# A nanobody against a bacterial OB-fold domain protein

The nanobody covers a patch of a bacterial OB-fold nucleic acid binding domain-containing protein where a short helical segment, bearing tyrosine, proline and phenylalanine, lies beside strands and largely polar loops.

Target sequence: MKKSLISLFSMLIMSFSVHATEARIEAYKAPFHVGETVMACGKVAQVSQGKKSQYLNLDKSYPNQTLTILIWNRNLKPFEERFGKLDNLEDQKICVRGKITEYKNKLQIQVSNPQYLRLMK

Starting nanobody sequence: EVQLLESGGGEVQPGGSLRLSCAASGFTFSRSWMSWYRQAPGKQREWVSVITNSGEINYAESVKGRFTISRDNAKNTLYLQMSSLRAEDTAVYYCAKYSFSRGGARIYWGQGTLVTVKP

Co-folded model of the target and the binder:
């Protein structure tokens, strides 16, 4: 009985340590968190379409956005099933969990699954 | 016009040290968030370190404990002290400035300075 309790307790401890590290940030703080996985929040100022991707530009429209959320077209269908057309997100506050990276002189988070995009009402 | 001019690159043996400098002009340096990035041959540019206007600092995991970012606001100069250099640190190093108040989250780059770590 005592050995079984110790074994269960050890497994529970290991389970809890995986999720302790993500910071929630406002999108304008993205430059401090490059290369980190964060929960970044901002208002969608613009939804725009690239050749192979959709963009959600936070806080201000291109080229003045604080952070870009990139969704590849190959991953778009689950987002549309959950949110409808992404244009519906304009003027909404969202939070996105992901890694902040640099691409073409801009900071971005690439998101492949709608579970990492949360609409904040 | 934002101008960033890196210097201090060169050849060094493994385990050696270099100090990079970035002379800045055309903006209020003391209010800006500044970074170092690097680009190895054939690879995407990667972030190395950031320092805020208030002196908060962060590093890429690959350089923690070996590289030190600093700034001298009186000289409008950003520094990167590199030590314990390895072959994988060979890259062109870029000084970078972030801009939020005028153009959003844009990154302005210098010309770069080459660091070569020879075996």
């Amino acid at each position: 009985m005592k050995k079984s309790l110790i074994s269960l307790f050890s497994m529970l401890i290991m389970s809890f340590s995986v999720h302790a590290t993500e910071a929630r940030i406002e999108a304008y703080k993205a430059p401090f968190h490059v290369g980190e996985t964060v929960m970044a929040c901002g208002k969608v100022a613009q939804v725009s379409q690239g050749k192979k991707s959709q963009y959600l530009n936070l806080d201000k429209s291109y080229p003045n956005q604080t952070l870009t959320i990139l969704i590849w077209n190959r991953n778009l269908k689950p987002f549309e099933e959950r949110f409808g057309k992404l244009d519906n997100l304009e003027d909404q506050k969202i939070c996105v969990r992901g890694k902040i990276t640099e691409y073409k002189n801009k900071l971005q988070i690439q998101v492949s699954n709608p579970q990492y995009l949360r609409l904040m009402k | 016009e934002v101008q960033l001019l890196e210097s201090g690159g060169g050849e060094v043996q493994p385990g050696g040290s270099l100090r990079l400098s970035c002379a800045a002009s055309g903006f209020t340096f003391s209010r800006s968030w500044m970074s170092w990035y690097r680009q190895a041959p054939g690879k995407q540019r990667e972030w190395v370190s950031v320092i805020t206007n208030s002196g908060e600092i962060n590093y890429a995991e690959s350089v923690k404990g070996r590289f030190t970012i600093s700034r001298d606001n009186a000289k409008n100069t950003l520094y990167l002290q590199m030590s314990s250099l390895r072959a994988e640190d060979t890259a062109v190093y870029y000084c970078a400035k972030y801009s939020f108040s005028r153009g959003g989250a844009r990154i302005y780059w210098g010309q770069g300075t080459l660091v070569t770590v020879k075996p």

All structures and binding outcomes are computed, and none has been tested experimentally. Numbering is sequential along each chain and follows no antibody scheme. Changes always refer to the nanobody, and each variant is made from and compared with the best design so far, initially the starting sequence.

## Contacts around the target's helical segment and strands

W33R changes a CDR1 tryptophan that rests against target P31 and F32. The variant is predicted to bind far less strongly. No reliable bound structure emerges, but a flexible, charged arginine is probably a poor substitute for a broad indole against these two nonpolar rings.

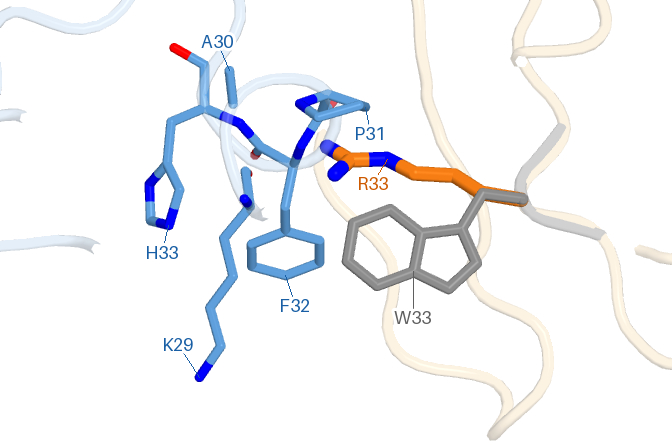
W33R overlaid on the earlier design's pose, with the old side chain gray, the new one orange and target residues, including P31 and F32, blue. Only one of the repeated predictions is pictured each time, with dashes for its possible hydrogen bonds; the text follows the consensus of the predictions, so the two can differ.

I107S alters a CDR3 isoleucine that contacts target E102, N105 and L107 and pairs its backbone with that of N105. The change seems to diminish predicted affinity. The binding geometry is uncertain; serine could retain the backbone hydrogen bond, so lost side-chain packing is the likelier cause.

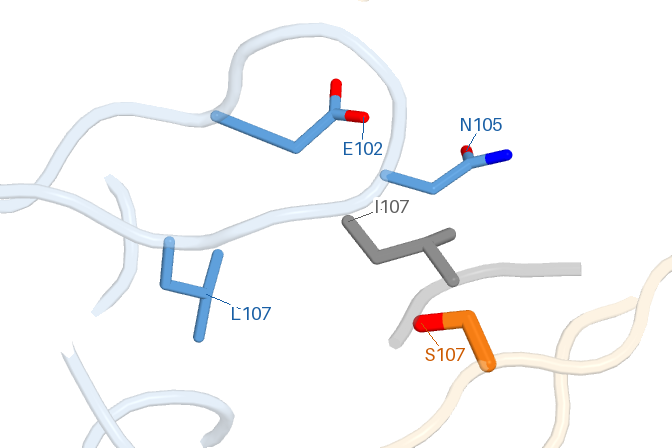
I107S beside target E102, N105 and L107.

Y98E replaces a CDR3 tyrosine lying against target P31. In the model, this variant binds the target much worse. Its contacts cannot be assigned, although aromatic rings generally stack well on proline, and glutamate would put a charge on that nonpolar surface.

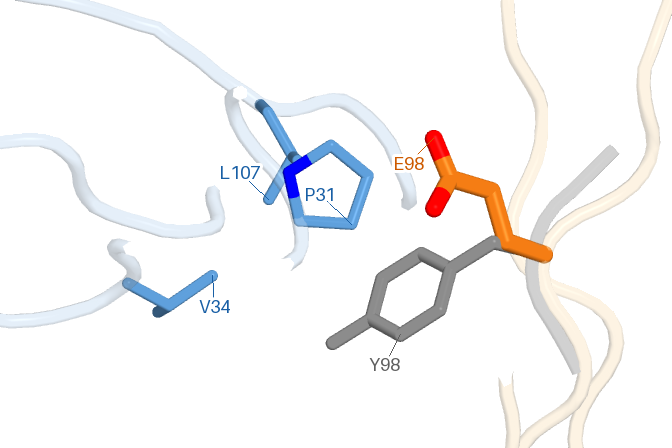
Y98E overlaid on the earlier pose, with target P31, V34 and L107.

Y98F removes the hydroxyl from the same tyrosine, while G104L enlarges a CDR3 glycine that grazes target N64 and Q65. Model output for the pair indicates impaired binding. No dependable pose results, and the cost could lie in the missing hydroxyl, a less flexible loop or both.

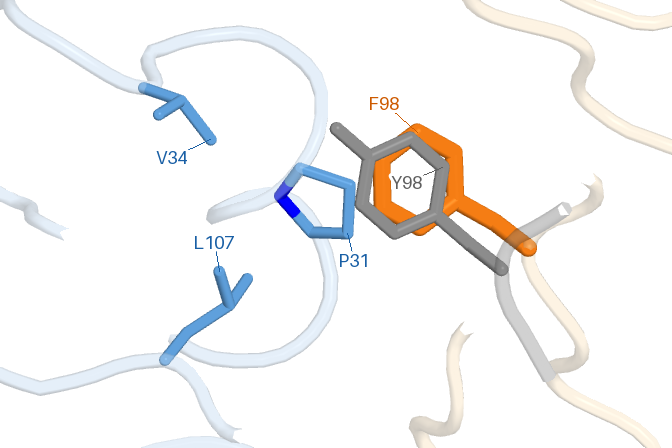
Y98F near target P31, V34 and L107.

G103R changes a CDR3 glycine at the fringe of target P63 and N64, and the accompanying I107L reshapes the side chain on target E102, N105 and L107. The variant is expected to bind less strongly. Its placement is unresolved. Leucine keeps the hydrophobicity but branches differently, which may spoil the fit, though this pair alone cannot separate the two changes.

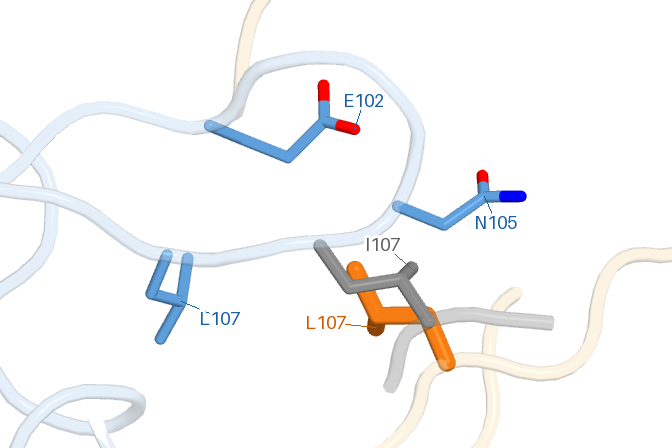
I107L beside target E102, N105 and L107.

## CDR2 at target F32 and the flanks of CDR3

N58D alters a CDR2 asparagine that lies against target F32 and hydrogen-bonds to target E36. The change appears to diminish computed affinity sharply. Although no clear pose supports the inference, aspartate lacks the amide's hydrogen-bond donor and would probably repel E36.

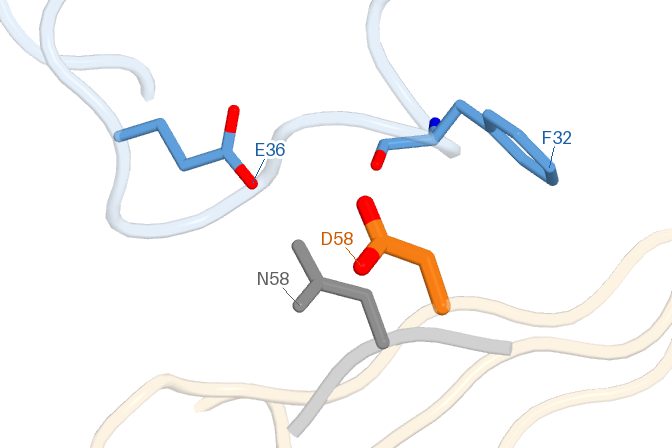
N58D with target F32 and E36.

R106F replaces a CDR3 arginine in marginal contact with target P63, N105 and K106, and comes with I107S at the site facing target E102, N105 and L107. The modelled result is much worse binding. The complex is poorly defined. Because the loss exceeds that of I107S alone, phenylalanine probably adds a penalty in these mostly polar surroundings.

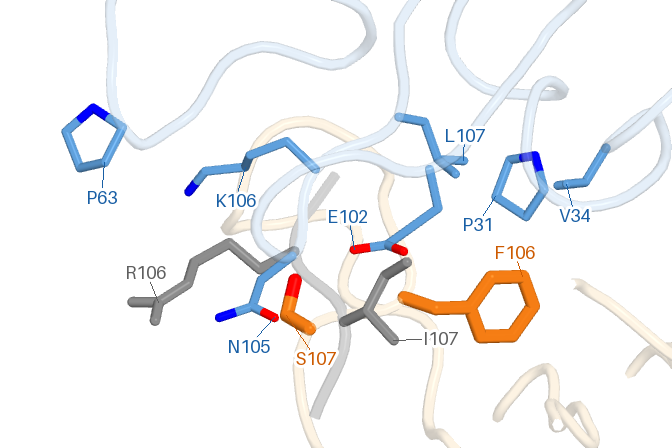
R106F and I107S overlaid on the earlier pose, with target residues including P63, E102, N105, K106 and L107.

Y98W enlarges the aromatic ring that meets target P31. The model reports severely impaired binding. It gives no trustworthy geometry, but aromatic character alone seems insufficient here, perhaps because the indole is too bulky for the space tyrosine occupies.

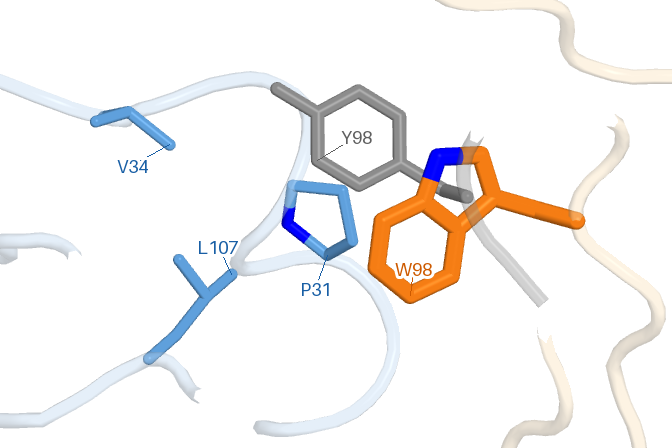
Y98W near target P31, V34 and L107.

N58I removes the amide beside target F32 and E36. With it, A105L enlarges a CDR3 alanine that touches target T66 and shares a backbone hydrogen bond with target Q65. The variant is predicted to bind far less strongly. New contacts are undetermined; isoleucine cannot supply the side-chain bond to E36, and the leucine's contribution is unknown.

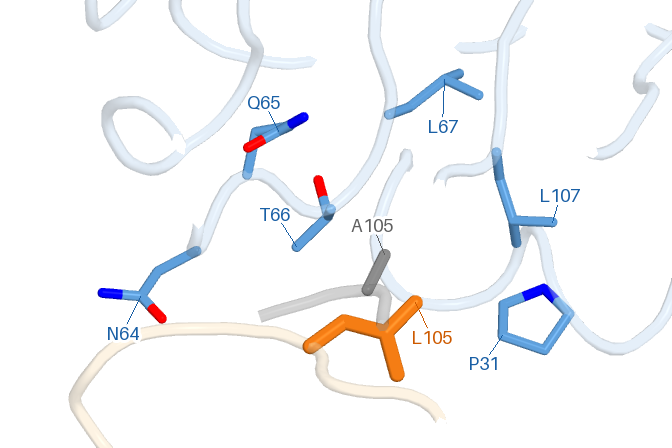
A105L among target P31, Q65, T66 and neighbouring residues.

N58L alone changes the asparagine that meets target F32 and E36. It seems to diminish modelled affinity greatly. No pose is well supported. Leucine could in principle still lie against F32, so the results at this position together suggest a need for the neutral, hydrogen-bonding amide.

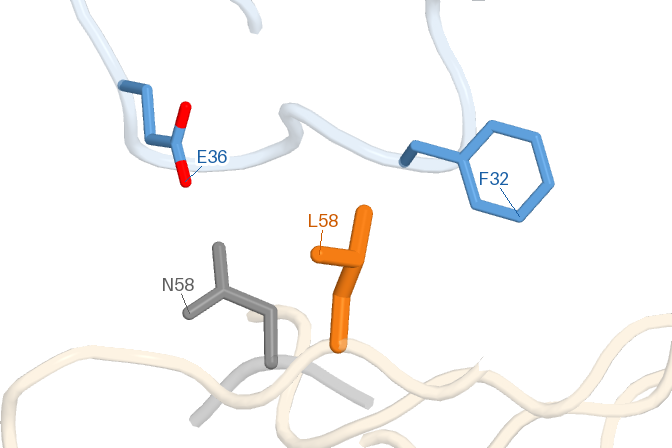
N58L with target F32 and E36.

E56D shortens a CDR2 glutamate that leans on target F32. By prediction, this variant binds the target worse. The arrangement is uncertain, but with charge conserved, the missing methylene may be needed to reach the ring.

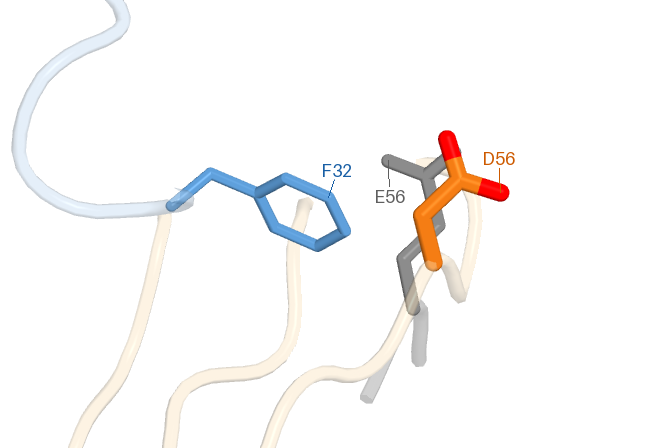
E56D beside target F32.

## The CDR3 tip and the target's polar loop

G104Q and R106K change two CDR3 residues with only glancing contacts, the first with target N64 and Q65, the second with target P63, N105 and K106. The calculation gives severely impaired binding. There is no reliable pose, and the light original contacts do not explain so large a loss. The loop may depend on glycine's backbone freedom, but neither change is isolated.

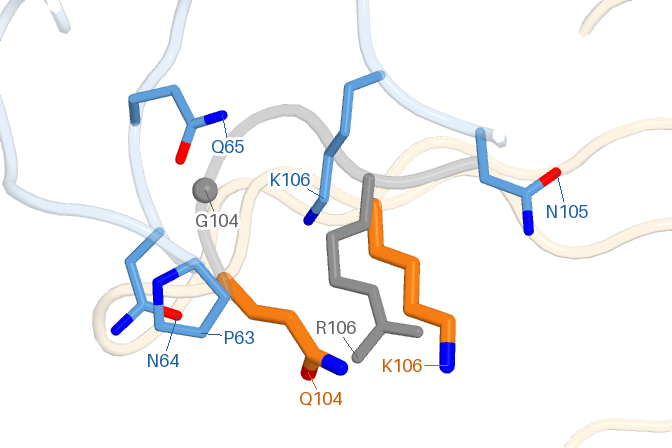
G104Q and R106K with target P63, N64, Q65, N105 and K106.

G103R, now alone, replaces the glycine that skims target P63 and N64. The variant is expected to bind about as strongly, and it is not carried forward. The arginine only brushes target N64. Elsewhere, nanobody R45 gains a salt bridge to target E102 and a hydrogen bond to target N105, and the backbone of nanobody R102 bonds to target K60, while nanobody A105 loses its bond to target Q65. These shifts may cancel. The result also points to I107L as the likelier liability in the earlier pair.

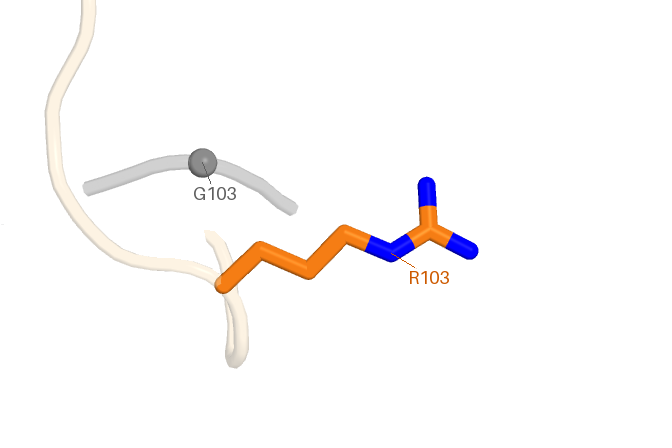
G103R with the old nanobody overlaid on the new pose and no target residue close enough to draw.

R102G removes a CDR3 side chain from a residue that scarcely reaches target N64. The change appears to enhance predicted affinity greatly, and this variant replaces the starting sequence as the best design so far. Glycine makes no consistent target contact, so contacts do not explain the gain. It may let the loop turn with less strain.

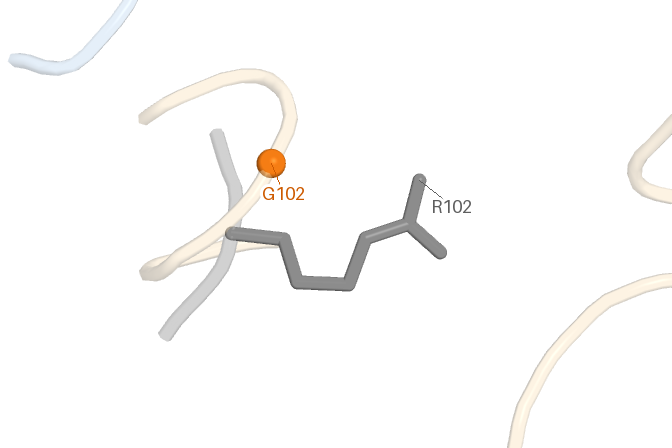
R102G, with no target residue close enough to draw.

## Target Y28, P31 and the adjoining loops

W33M replaces the CDR1 tryptophan, which in the R102G background covers target Y28 as well as P31 and F32. In the model, the variant binds much worse. Its pose is unsettled. Since hydrophobic methionine fares poorly, as arginine does, the site probably calls for a large, flat ring.

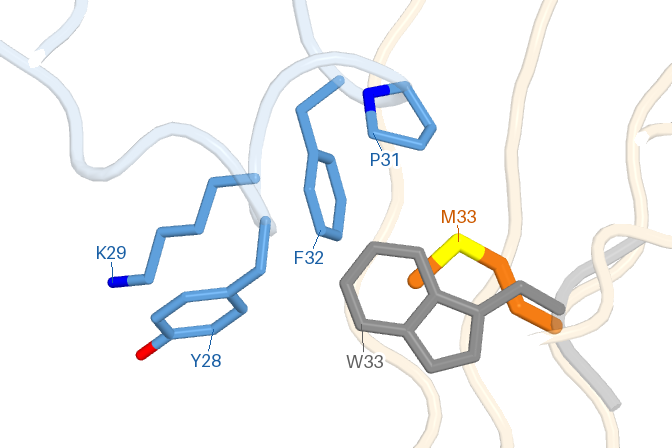
W33M with target Y28, K29, P31 and F32.

I57L changes a CDR2 residue at the edge of target F32, and R106N shortens the arginine that now only grazes target N105. Model output shows improved binding, and both changes are carried forward. Nanobody L57 remains peripheral, whereas nanobody N106 hydrogen-bonds to the backbone of target P63, and framework Y37 comes against target E102. The short amide plausibly suits this loop, but neither change can be credited separately.

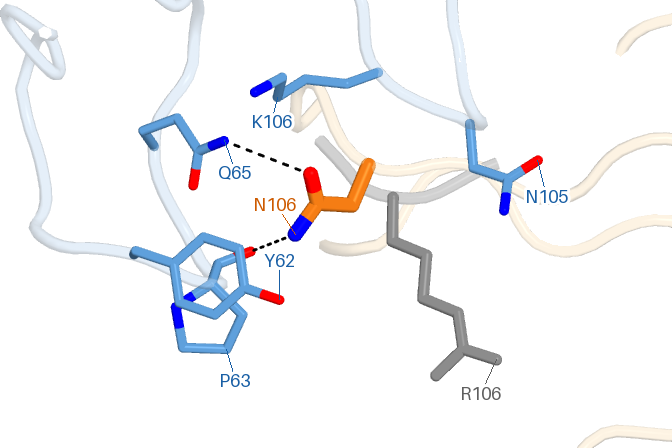
R106N among target Y62, P63, Q65, N105 and K106.

A105W enlarges the alanine that now both touches target Q65 and pairs with its backbone. The variant is predicted to bind far less strongly. Tryptophan lies against target Y28 and P31 and bonds to the Y28 backbone, while nanobody N58 and N106 gain hydrogen bonds to target E36 and K106, respectively. However, the Q65 contacts disappear, and nanobody W33 loses target Y28, V50 loses target P31, and N106 loses target P63. The indole may win its own contacts by displacing its neighbours.

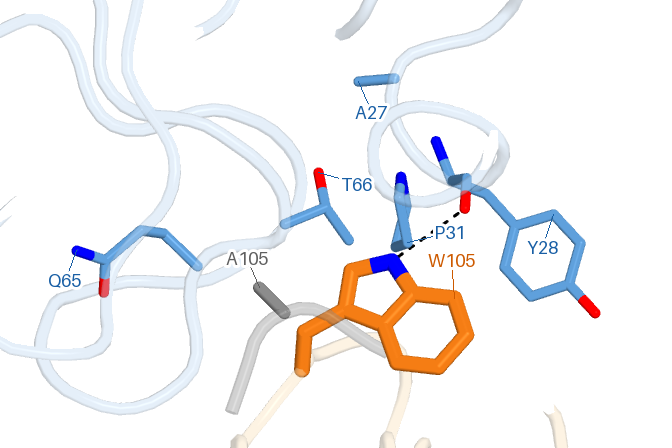
A105W near target Y28, P31, Q65 and T66, with the old nanobody overlaid on the new pose.

G102R restores arginine where glycine now lightly touches target Y28, and I107S trims the isoleucine that contacts target N105 and L107 and bonds to the N105 backbone. Together they seem to diminish computed affinity sharply. No dependable structure results, but the outcome agrees with the earlier single changes, which favor glycine at 102 and isoleucine at 107.

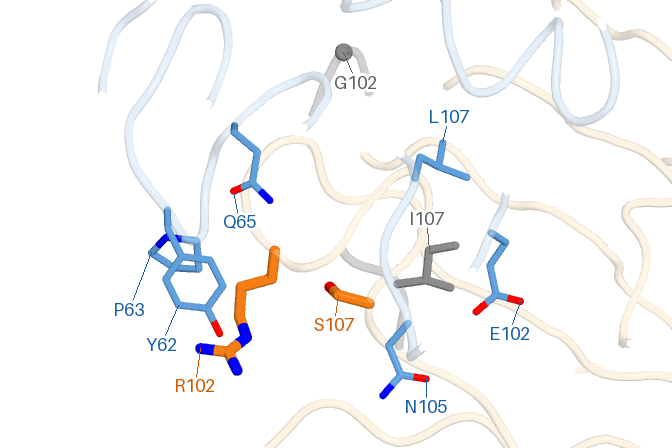
G102R and I107S overlaid on the earlier pose, with target residues including P63, Q65, E102, N105 and L107.

A105I puts a branched aliphatic side chain in place of the alanine held against target Q65. The modelled result is better binding, and the change is kept. Isoleucine fits against target Y28, P31 and T66, and its backbone bonds to target K106. Nanobody R45 and N58 gain hydrogen bonds to target N105 and E36, respectively, and nanobody F100 meets target P31. The contacts lost with A105W are lost here too, so those losses alone cannot explain the tryptophan result. More likely, isoleucine fills a space that the indole overcrowds.

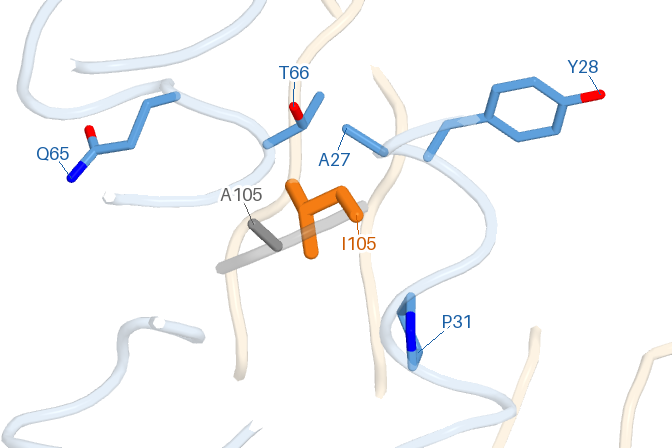
A105I near target Y28, P31, Q65 and T66, with the old nanobody overlaid on the new pose.

## The assembled interface

The best design overall carries I57L, R102G, A105I and R106N. Its interface is modelled with confidence, and it is predicted to bind far better than the starting nanobody.

Final sequence: EVQLLESGGGEVQPGGSLRLSCAASGFTFSRSWMSWYRQAPGKQREWVSVITNSGELNYAESVKGRFTISRDNAKNTLYLQMSSLRAEDTAVYYCAKYSFSGGGINIYWGQGTLVTVKP

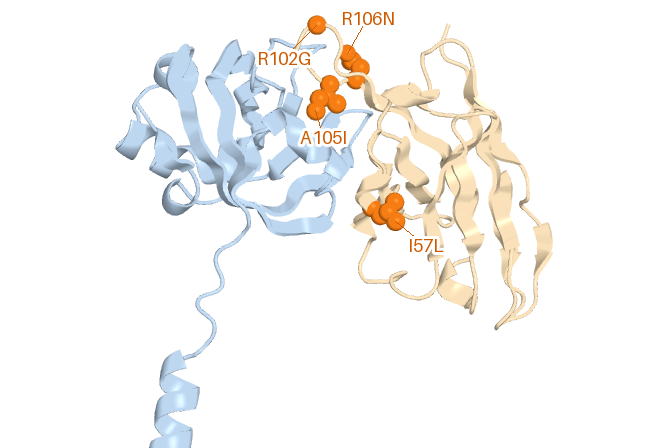
The final complex, with the target pale blue, the nanobody pale orange and side chains that differ from the start shown as orange spheres.

The predictions favor close, largely nonpolar coverage of target P31 and F32. On the nanobody, this means tryptophan at 33, tyrosine at 98 and a medium-sized branched residue, isoleucine, at 105, supported by V50, T52, F100 and the full length of E56. Asparagine at 58 links target F32 to a hydrogen bond with target E36, and isoleucine at 107 covers target N105 and L107. The framework also takes part, although it is not varied: W47 meets target V34, Y37 meets target E102, and R45 and W109 engage target E102 and N105.

Within CDR3, the predictions favor glycine at 102, and asparagine at 106, tested only alongside I57L, ends up hydrogen-bonded to target N64 and K106. They disfavor replacing the rings at 33 and 98 with flexible or charged side chains, tryptophan at 98 or 105, acidic or aliphatic residues at 58, and shorter side chains at 56 or 107. Keeping glycine at 104 also appears preferable, though that evidence comes only from paired changes.